The target is an Immunity 22 family protein from a Planctomycetales bacterium.

Target sequence: MLINDAHIWVAHFESEDALEQYMEETYDEDNDDAPISQFAADQGQAFYDHDLVYAQFHDSPTARALVEGWGFPEESVATVVQAIVELNAPNANVCFVADKDEFDQPCSIKGNGYELWYVGQFDGCSM

Starting nanobody, numbered sequentially along the chain: QVQLQESGGGLVQAGGSLRLSCAASGNLVIHMPFGWYRQAPGKEREFVAAISYSGGTNYADSVKGRFTISRDNAKNTVYLQMNSLKPEDTAVYYCASRGGTYWGQGTQVTVSS

Modelled complex:
């Protein structure tokens, strides 16, 4: 599955287990409005296609390490890295990447024990 | 960051079968996709098969109907079942993820006639 245009968030989570729990999916066949994950709930929607939504945990990464390897062209990597630096998101250790059409109103969220910073929408992600 | 380790390669007679495995370890990647590629001596690396997190598959035309990719998300492992092997399937087989960001070291498959 390829993502050409993507929303990017960076985030801080206390551990890989916390990220895994955040992304854990449940489906309520009797209630289409129930969010499938805490990520869905935080982004204000019930559903996304999990083949078009990715995240990676890093141990003490640079801003560049958060963005590398998602298939963005080098010019786009530099642009995304600068946007992350300007957010002043200390201790960010997770990057989320999602197809632009999977989220209507992507947003930053501060939760209990975690924080997400929405970075923006960028071209050229190749997953 | 993420390490991929292939296993299951070897020597097999034409018409035989092999099953390759690729175990992923290292930092957690949510919804990670996988692929298999191969490279014969003197040739470019070529696509063989890919599998998405939900289990959607895609195959090179040269292997359709003979090879099956599958995954076990609980074990972070992907498999390639290779049936009806031909001498032209001889190659080093590589596991890859995230569009080729992570590659394994490769495992040799040799199909004798």
């Amino acid at each position: 599955m390829l993502i050409n245009d993507a929303h990017i968030w960076v985030a801080h989570f206390e551990s890989e287990d916390a990220l895994e729990q955040y992304m854990e999916e449940t489906y309520d066949e009797d209630n289409d409005d129930a969010p499938i994950s805490q990520f869905a709930a935080d982004q204000g929607q019930a559903f996304y296609d999990h083949d078009l939504v990715y995240a990676q945990f890093h141990d003490s990464p640079t801003a560049r390490a958060l963005v590398e390897g998602w298939g963005f062209p080098e010019e786009s990597v530099a642009t995304v890295v600068q946007a992350i630096v300007e957010l002043n998101a200390p201790n960010a250790n997770v990057c989320f990447v999602a197809d632009k059409d999977e989220f209507d109103q992507p947003c930053s969220i501060k939760g209990n024990g975690y924080e997400l910073w929405y970075v923006g929408q960028f071209d050229g992600c190749s997953m | 960051q993420v390490q991929l380790q292939e296993s299951g390669g070897g020597l097999v007679q034409a018409g035989g079968s092999l099953r390759l495995s690729c175990a992923a370890s290292g930092n957690l990647v949510i919804h990670m996709p996988f692929g298999w590629y191969r490279q014969a001596p003197g040739k470019e690396r070529e696509f063989v098969a890919a599998i998405s997190y939900s289990g959607g598959t895609n195959y090179a035309d040269s292997v359709k109907g003979r090879f099956t990719i599958s995954r076990d998300n609980a074990k972070n492992t992907v498999y390639l079942q290779m049936n009806s092997l031909k001498p032209e399937d001889t190659a080093v087989y590589y596991c890859a993820s995230r569009g080729g960001t992570y590659w394994g070291q490769g495992t040799q498959v040799t199909v004798s006639s």

All structures and binding effects described here are computed, not measured.

The first design replaces Y with N at position 53, in the binder's CDR2, and predicted affinity is much lower. Y53 rests against target H50 while its backbone hydrogen-bonds to target D51. With asparagine the complex cannot be modelled reliably, which suggests that a small amide is a poor substitute for the aromatic ring. The starting nanobody remains the incumbent, the best design so far.

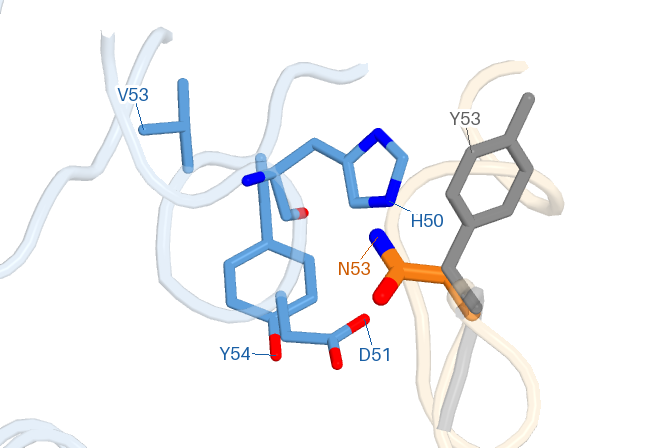
Y to N at position 53, laid onto the earlier pose, with the old side chain gray, the new one orange and target H50 and D51 blue. Here and below, any dashes link polar atoms that lie close in one sampled model; the description keeps to bonds found in a majority of the models.

Replacing G with S at position 56, also in CDR2, is expected to help. The glycine has no lasting contact with the target, and the serine only grazes target D51. So light a touch hardly explains the gain, though serine may make the loop less flexible. This design becomes the incumbent.

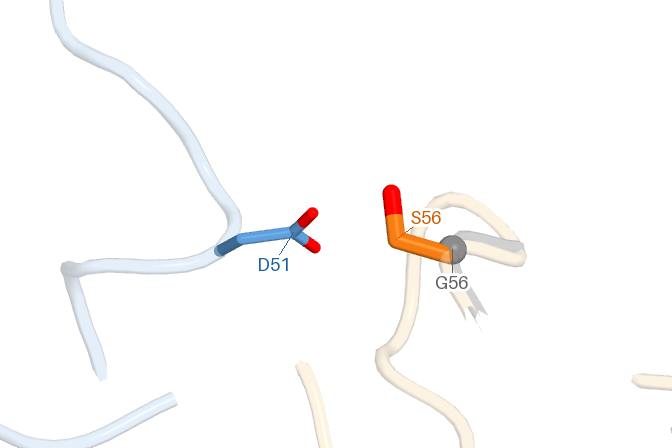
G to S at position 56, with target D51.

With S to T at position 52, computed binding is essentially unchanged. Both residues lie against target D51 and hydrogen-bond to it. Threonine keeps the hydroxyl that suits this carboxylate, and its extra methyl appears to add nothing. The incumbent keeps serine.

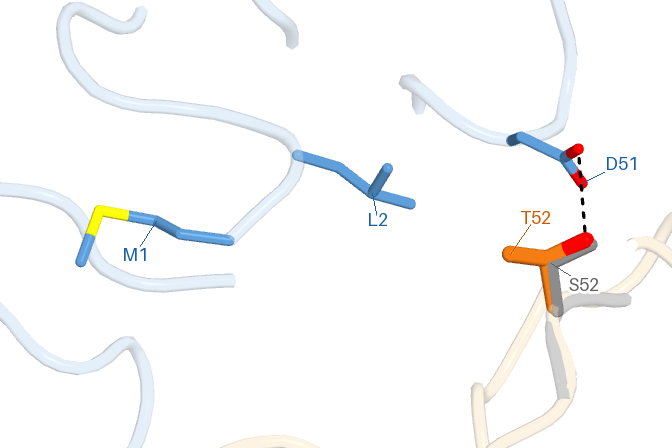
S to T at position 52, with target M1, L2 and D51.

Computed binding goes up with L to I at position 28, in CDR1. The leucine lies along target helix residues E16, L19 and E20 and makes backbone hydrogen bonds with target E16 and F57, whereas the isoleucine only brushes target E16 and A55. Nearby, binder N27 trades its bond to target D59 for a backbone bond to Q56 and contact with F57, and binder V29 reaches target Y54. The contacts give no clear reason for the gain, although isoleucine's preference for an extended backbone may suit a loop running beside a target strand. I28 joins the incumbent.

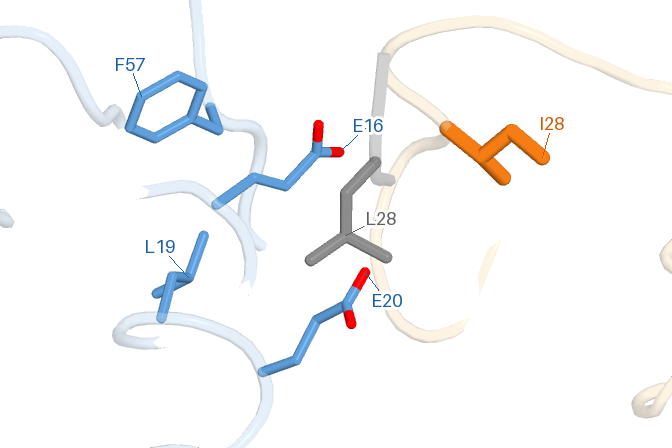
L to I at position 28, with target E16, L19, E20 and F57.

The next design combines V to M at position 29, N to D at position 58 and R to V at position 98, and its predicted affinity is higher. V29 touches target Y54, Q56 and W70, while M29 keeps only Q56. Neither residue at binder position 58 holds a contact. In CDR3, V98 gives up the arginine's contact and hydrogen bond with target M1 but stays against target M127, a suitable nonpolar partner. Elsewhere, binder N27 regains target D59 and binder I28 settles onto the helix, while binder N27 and Y102 lose bonds to target Q56. No single replacement can be credited, and all three are carried forward.

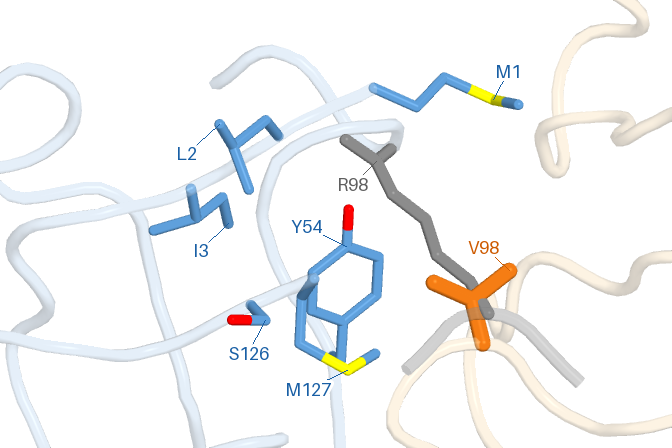
R to V at position 98, with target M1, Y54, S126 and M127.

Changing I to F at position 30 is expected to hurt. I30 sits against target L19, M23 and A55, a nonpolar patch spanning helix and strand, and pairs its backbone with A55. Phenylalanine keeps all this and also reaches target E20, but binder I28 slips off target E16 and L19, and binder N27 loses target D59. The ring may take up room that its neighbors need, so I30 stays.

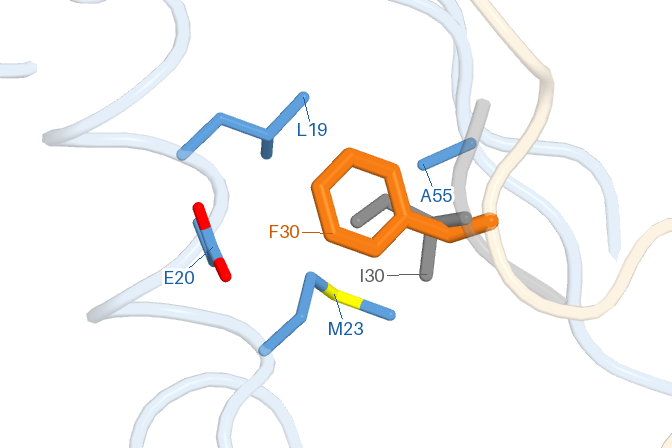
I to F at position 30, with target L19, E20, M23 and A55.

Predicted affinity is far lower with I to T at position 30. Isoleucine's fit against target L19, M23 and A55 gives way to an uncertain binding mode. Threonine is similarly branched but smaller and polar, so branching alone is probably insufficient on this greasy patch. The incumbent stands.

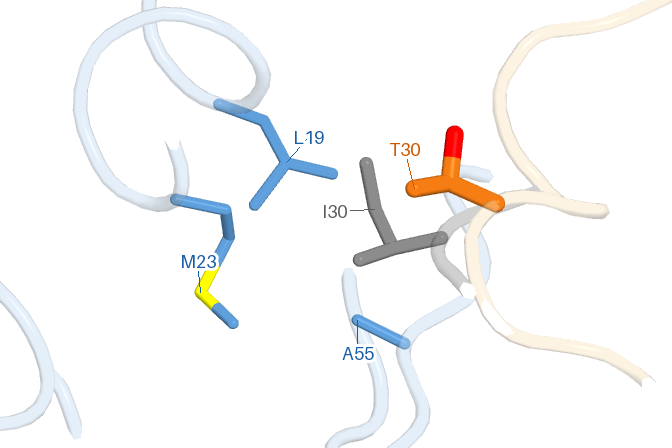
I to T at position 30, laid onto the earlier pose, with target L19, M23 and A55.

Together, P to V at position 33, Y to W at position 53 and S to R at position 56 send computed binding sharply down. The binder shifts on the target. V33 keeps target Y54 but exchanges M127 for L2, W53 loses target H50 and merely skims D51, and R56 bonds to the backbone of target L2. Binder N27 loses target E16, F57 and D59. The new contacts apparently cannot repay this disruption, whichever replacement causes it, and none is kept.

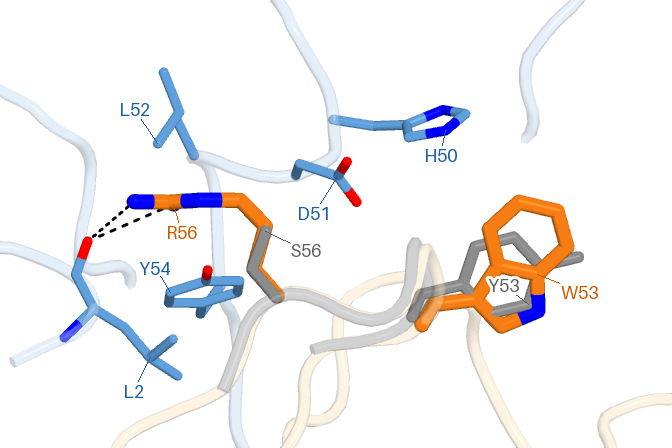
S to R at position 56 and Y to W at position 53, with the old binder laid onto the new pose, beside target L2, H50 and D51.

Computed binding goes down when N becomes S at position 27. The asparagine hydrogen-bonds to target E16 and D59 and leans on F57. Serine makes only glancing contact with E16 and F57, and binder I28 loses its backbone bond to target Q56. Serine is probably too short to bridge the two carboxylates, so N27 is retained.

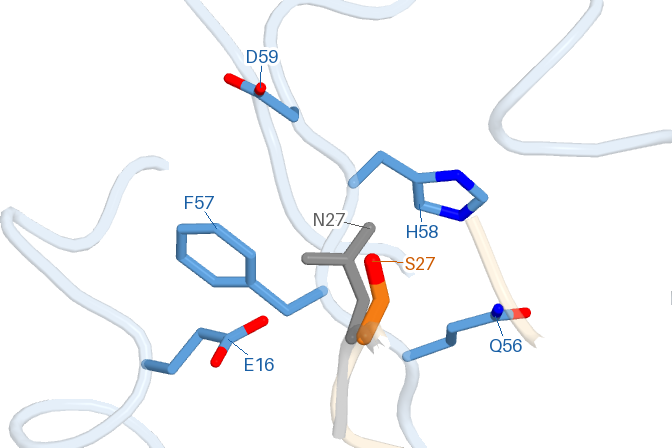
N to S at position 27, with target E16, F57 and D59.

A design with I to M at position 30 has lower predicted affinity. Like phenylalanine, methionine preserves isoleucine's contacts and adds target E20, while binder I28 loses target E16 and L19 and binder N27 loses target D59. Taken together, the variants suggest that this site prefers a side chain that is both nonpolar and compact. I30 remains.

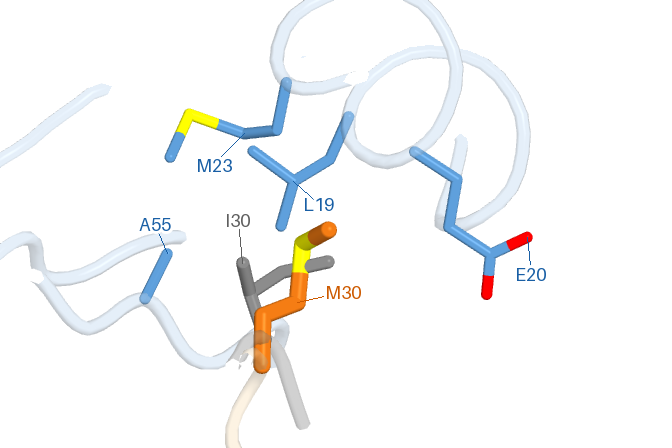
I to M at position 30, with target L19, E20, M23 and A55.

Replacing I with Y at position 28 is expected to hurt greatly. In the incumbent, I28 lies against target E16, L19 and E20 and forms backbone bonds with target Q56 and F57. Tyrosine retains only the E16 contact, and binder N27 loses its bonds to target E16 and D59. The ring is probably too bulky for a place that accepts leucine and isoleucine, and it is dropped.

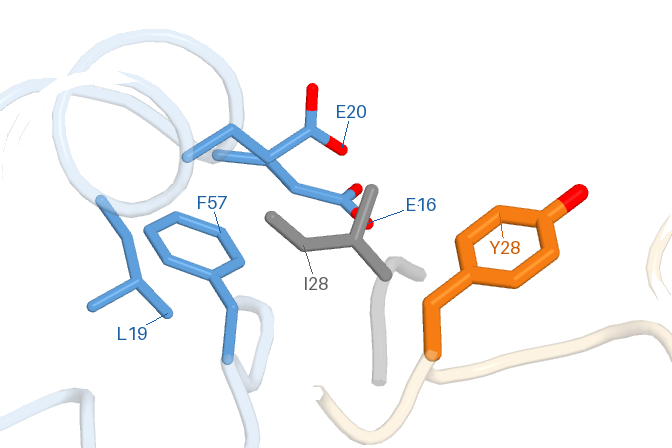
I to Y at position 28, with target E16, L19, E20 and F57.

For I to L at position 28, H to G at position 31 and V to Q at position 98, predicted affinity is much lower. No dependable arrangement emerges. Glycine removes a histidine that hydrogen-bonds to target E25 and the backbone of H50 and V53, and also rests against Y54. That loss is a plausible cause, but the return to leucine and the polar glutamine in place of a valine on target M127 may contribute. The incumbent is unchanged.

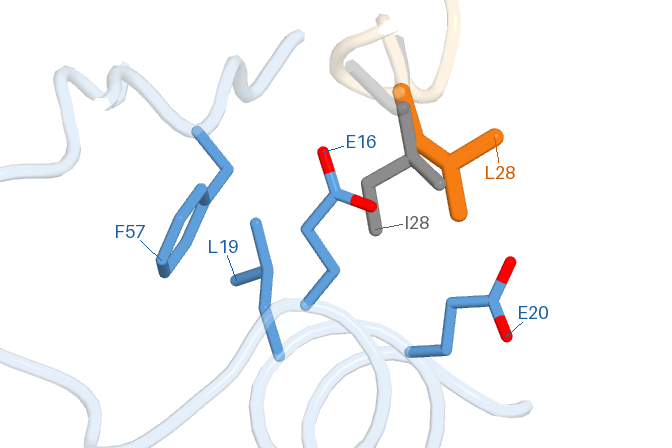
I to L at position 28, with target E16, L19, E20 and F57.

S to N at position 52 brings computed binding down. Asparagine keeps the hydrogen bond to target D51 and presses against that residue, but binder H31 loses contact with target Y54. Since threonine is tolerated, a short hydroxyl side chain may fit here better than a longer amide. S52 stays.

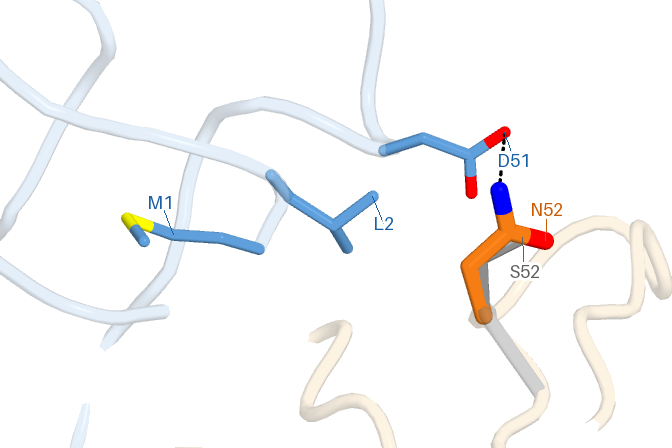
S to N at position 52, with target M1, L2 and D51.

Combining I to Y at position 28, H to L at position 31 and G to T at position 100 is expected to hurt badly. The binder's placement becomes uncertain. Leucine cannot make the side-chain hydrogen bonds of H31, while G100 has no regular target contact to lose. Y28 alone already carries a large predicted penalty, so the other replacements cannot be judged. None is adopted.

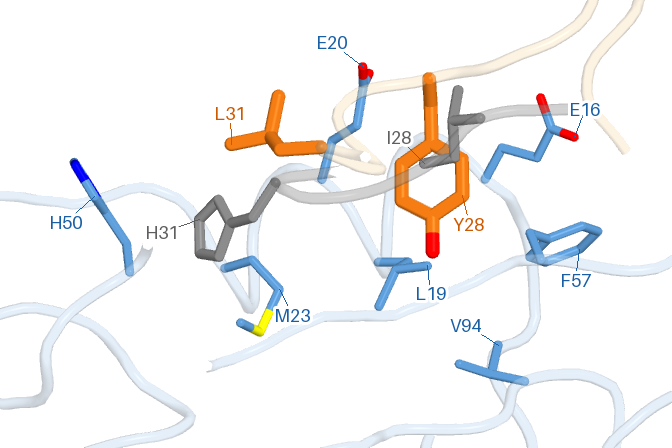
I to Y at position 28 and H to L at position 31, laid onto the earlier pose, with target E16, L19, M23 and H50.

Predicted affinity is far lower after S to H at position 54. The serine hydrogen-bonds to target D51 through both backbone and side chain. Histidine loses these bonds and lies against target H50 instead, and the CDR1 contacts also rearrange. A small hydrogen-bond donor seems to suit the aspartate far better than a ring does. The incumbent keeps S54.

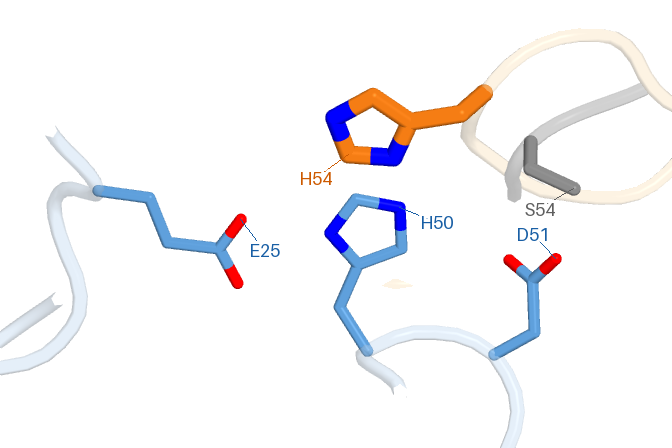
S to H at position 54, with target E25, H50 and D51.

Shortening V to A at position 98 leaves computed binding about level. Alanine still touches target M127, although binder P33 no longer does. This contact apparently needs little bulk, but with nothing gained, V98 stays.

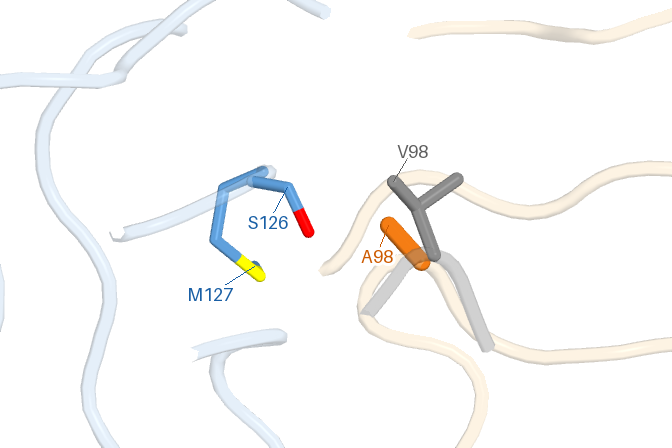
V to A at position 98, with target S126 and M127.

Computed binding goes steeply down with M to Y at position 32, S to N at position 52 and G to I at position 99. In the incumbent, M32 rests on target W70, S52 bonds to target D51, and G99 lies just within reach of target G69 to G71, S126 and M127. The variant has no trustworthy docked structure. Larger residues at 32 and 99 may crowd the interface, but their effects cannot be separated, and N52 is already unfavorable alone. All three are set aside.

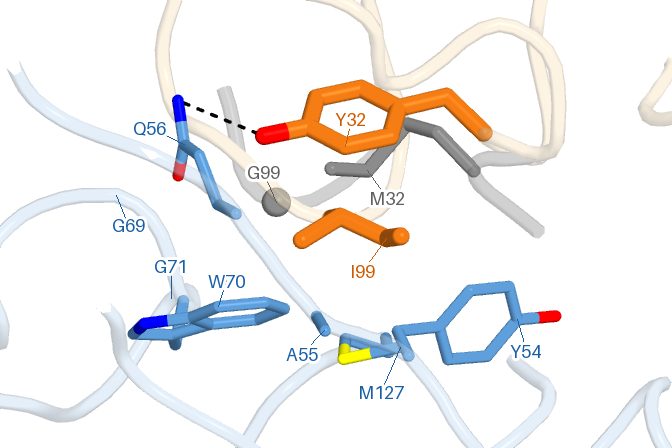
G to I at position 99 and M to Y at position 32, with target Y54, G69, W70 and M127.

A design with P to L at position 33, Y to I at position 53 and T to P at position 101 has much lower predicted affinity. L33 leaves target Y54 and M127 for L2. I53 touches target H50 and D51 but lacks the backbone bond to D51. Proline cannot donate a hydrogen bond, and P101 loses the one that T101 makes to the backbone of target G69. The binder also moves, and its N27 loses target E16, F57 and D59. The blame cannot be divided, and the incumbent holds.

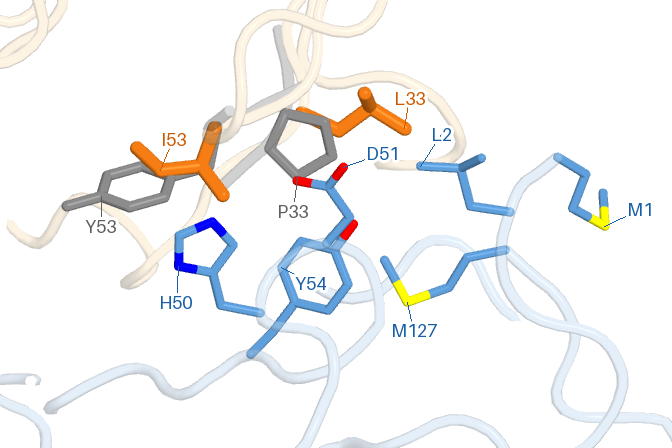
P to L at position 33 and Y to I at position 53, with target L2, H50, D51, Y54 and M127.

The best design overall carries L to I at position 28, V to M at 29, G to S at 56, N to D at 58 and R to V at 98. Its predicted affinity is much higher than that of the starting nanobody, and its interface is modelled with confidence.

Final sequence: QVQLQESGGGLVQAGGSLRLSCAASGNIMIHMPFGWYRQAPGKEREFVAAISYSGSTDYADSVKGRFTISRDNAKNTVYLQMNSLKPEDTAVYYCASVGGTYWGQGTQVTVSS

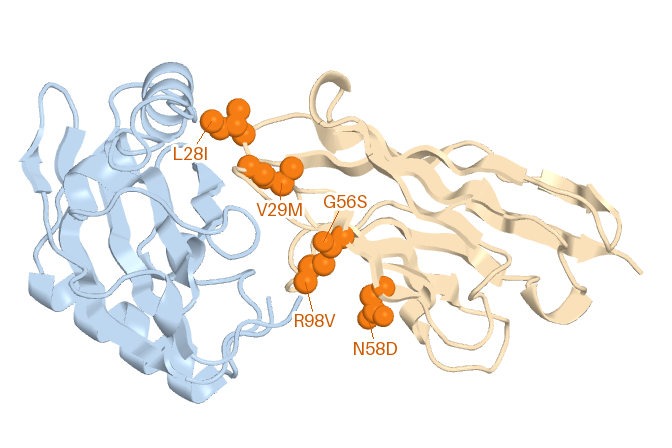
The final complex, with the target pale blue, the binder pale orange and the replaced side chains as orange spheres.

The predictions favor a binder whose CDR1 pairs its backbone with the target strand from A55 to F57. Along this loop they favor asparagine at position 27, bridging target E16 and D59, and isoleucine at 28 and 30, against the helix surface around target L19 and M23. H31 and P33 contact target Y54 and appear worth preserving, though neither is tested alone. In CDR2, the predictions favor short hydroxyl side chains at 52 and 54 for target D51, tyrosine at 53 against target H50, and serine over glycine at 56. In CDR3, a small nonpolar residue at 98 suffices beside target M127, and T101 supplies a hydrogen bond to target G69. The replacements to avoid are rings at 28, 30 and 54, a longer or polar side chain at 30, serine at 27, and asparagine at 52 or 53.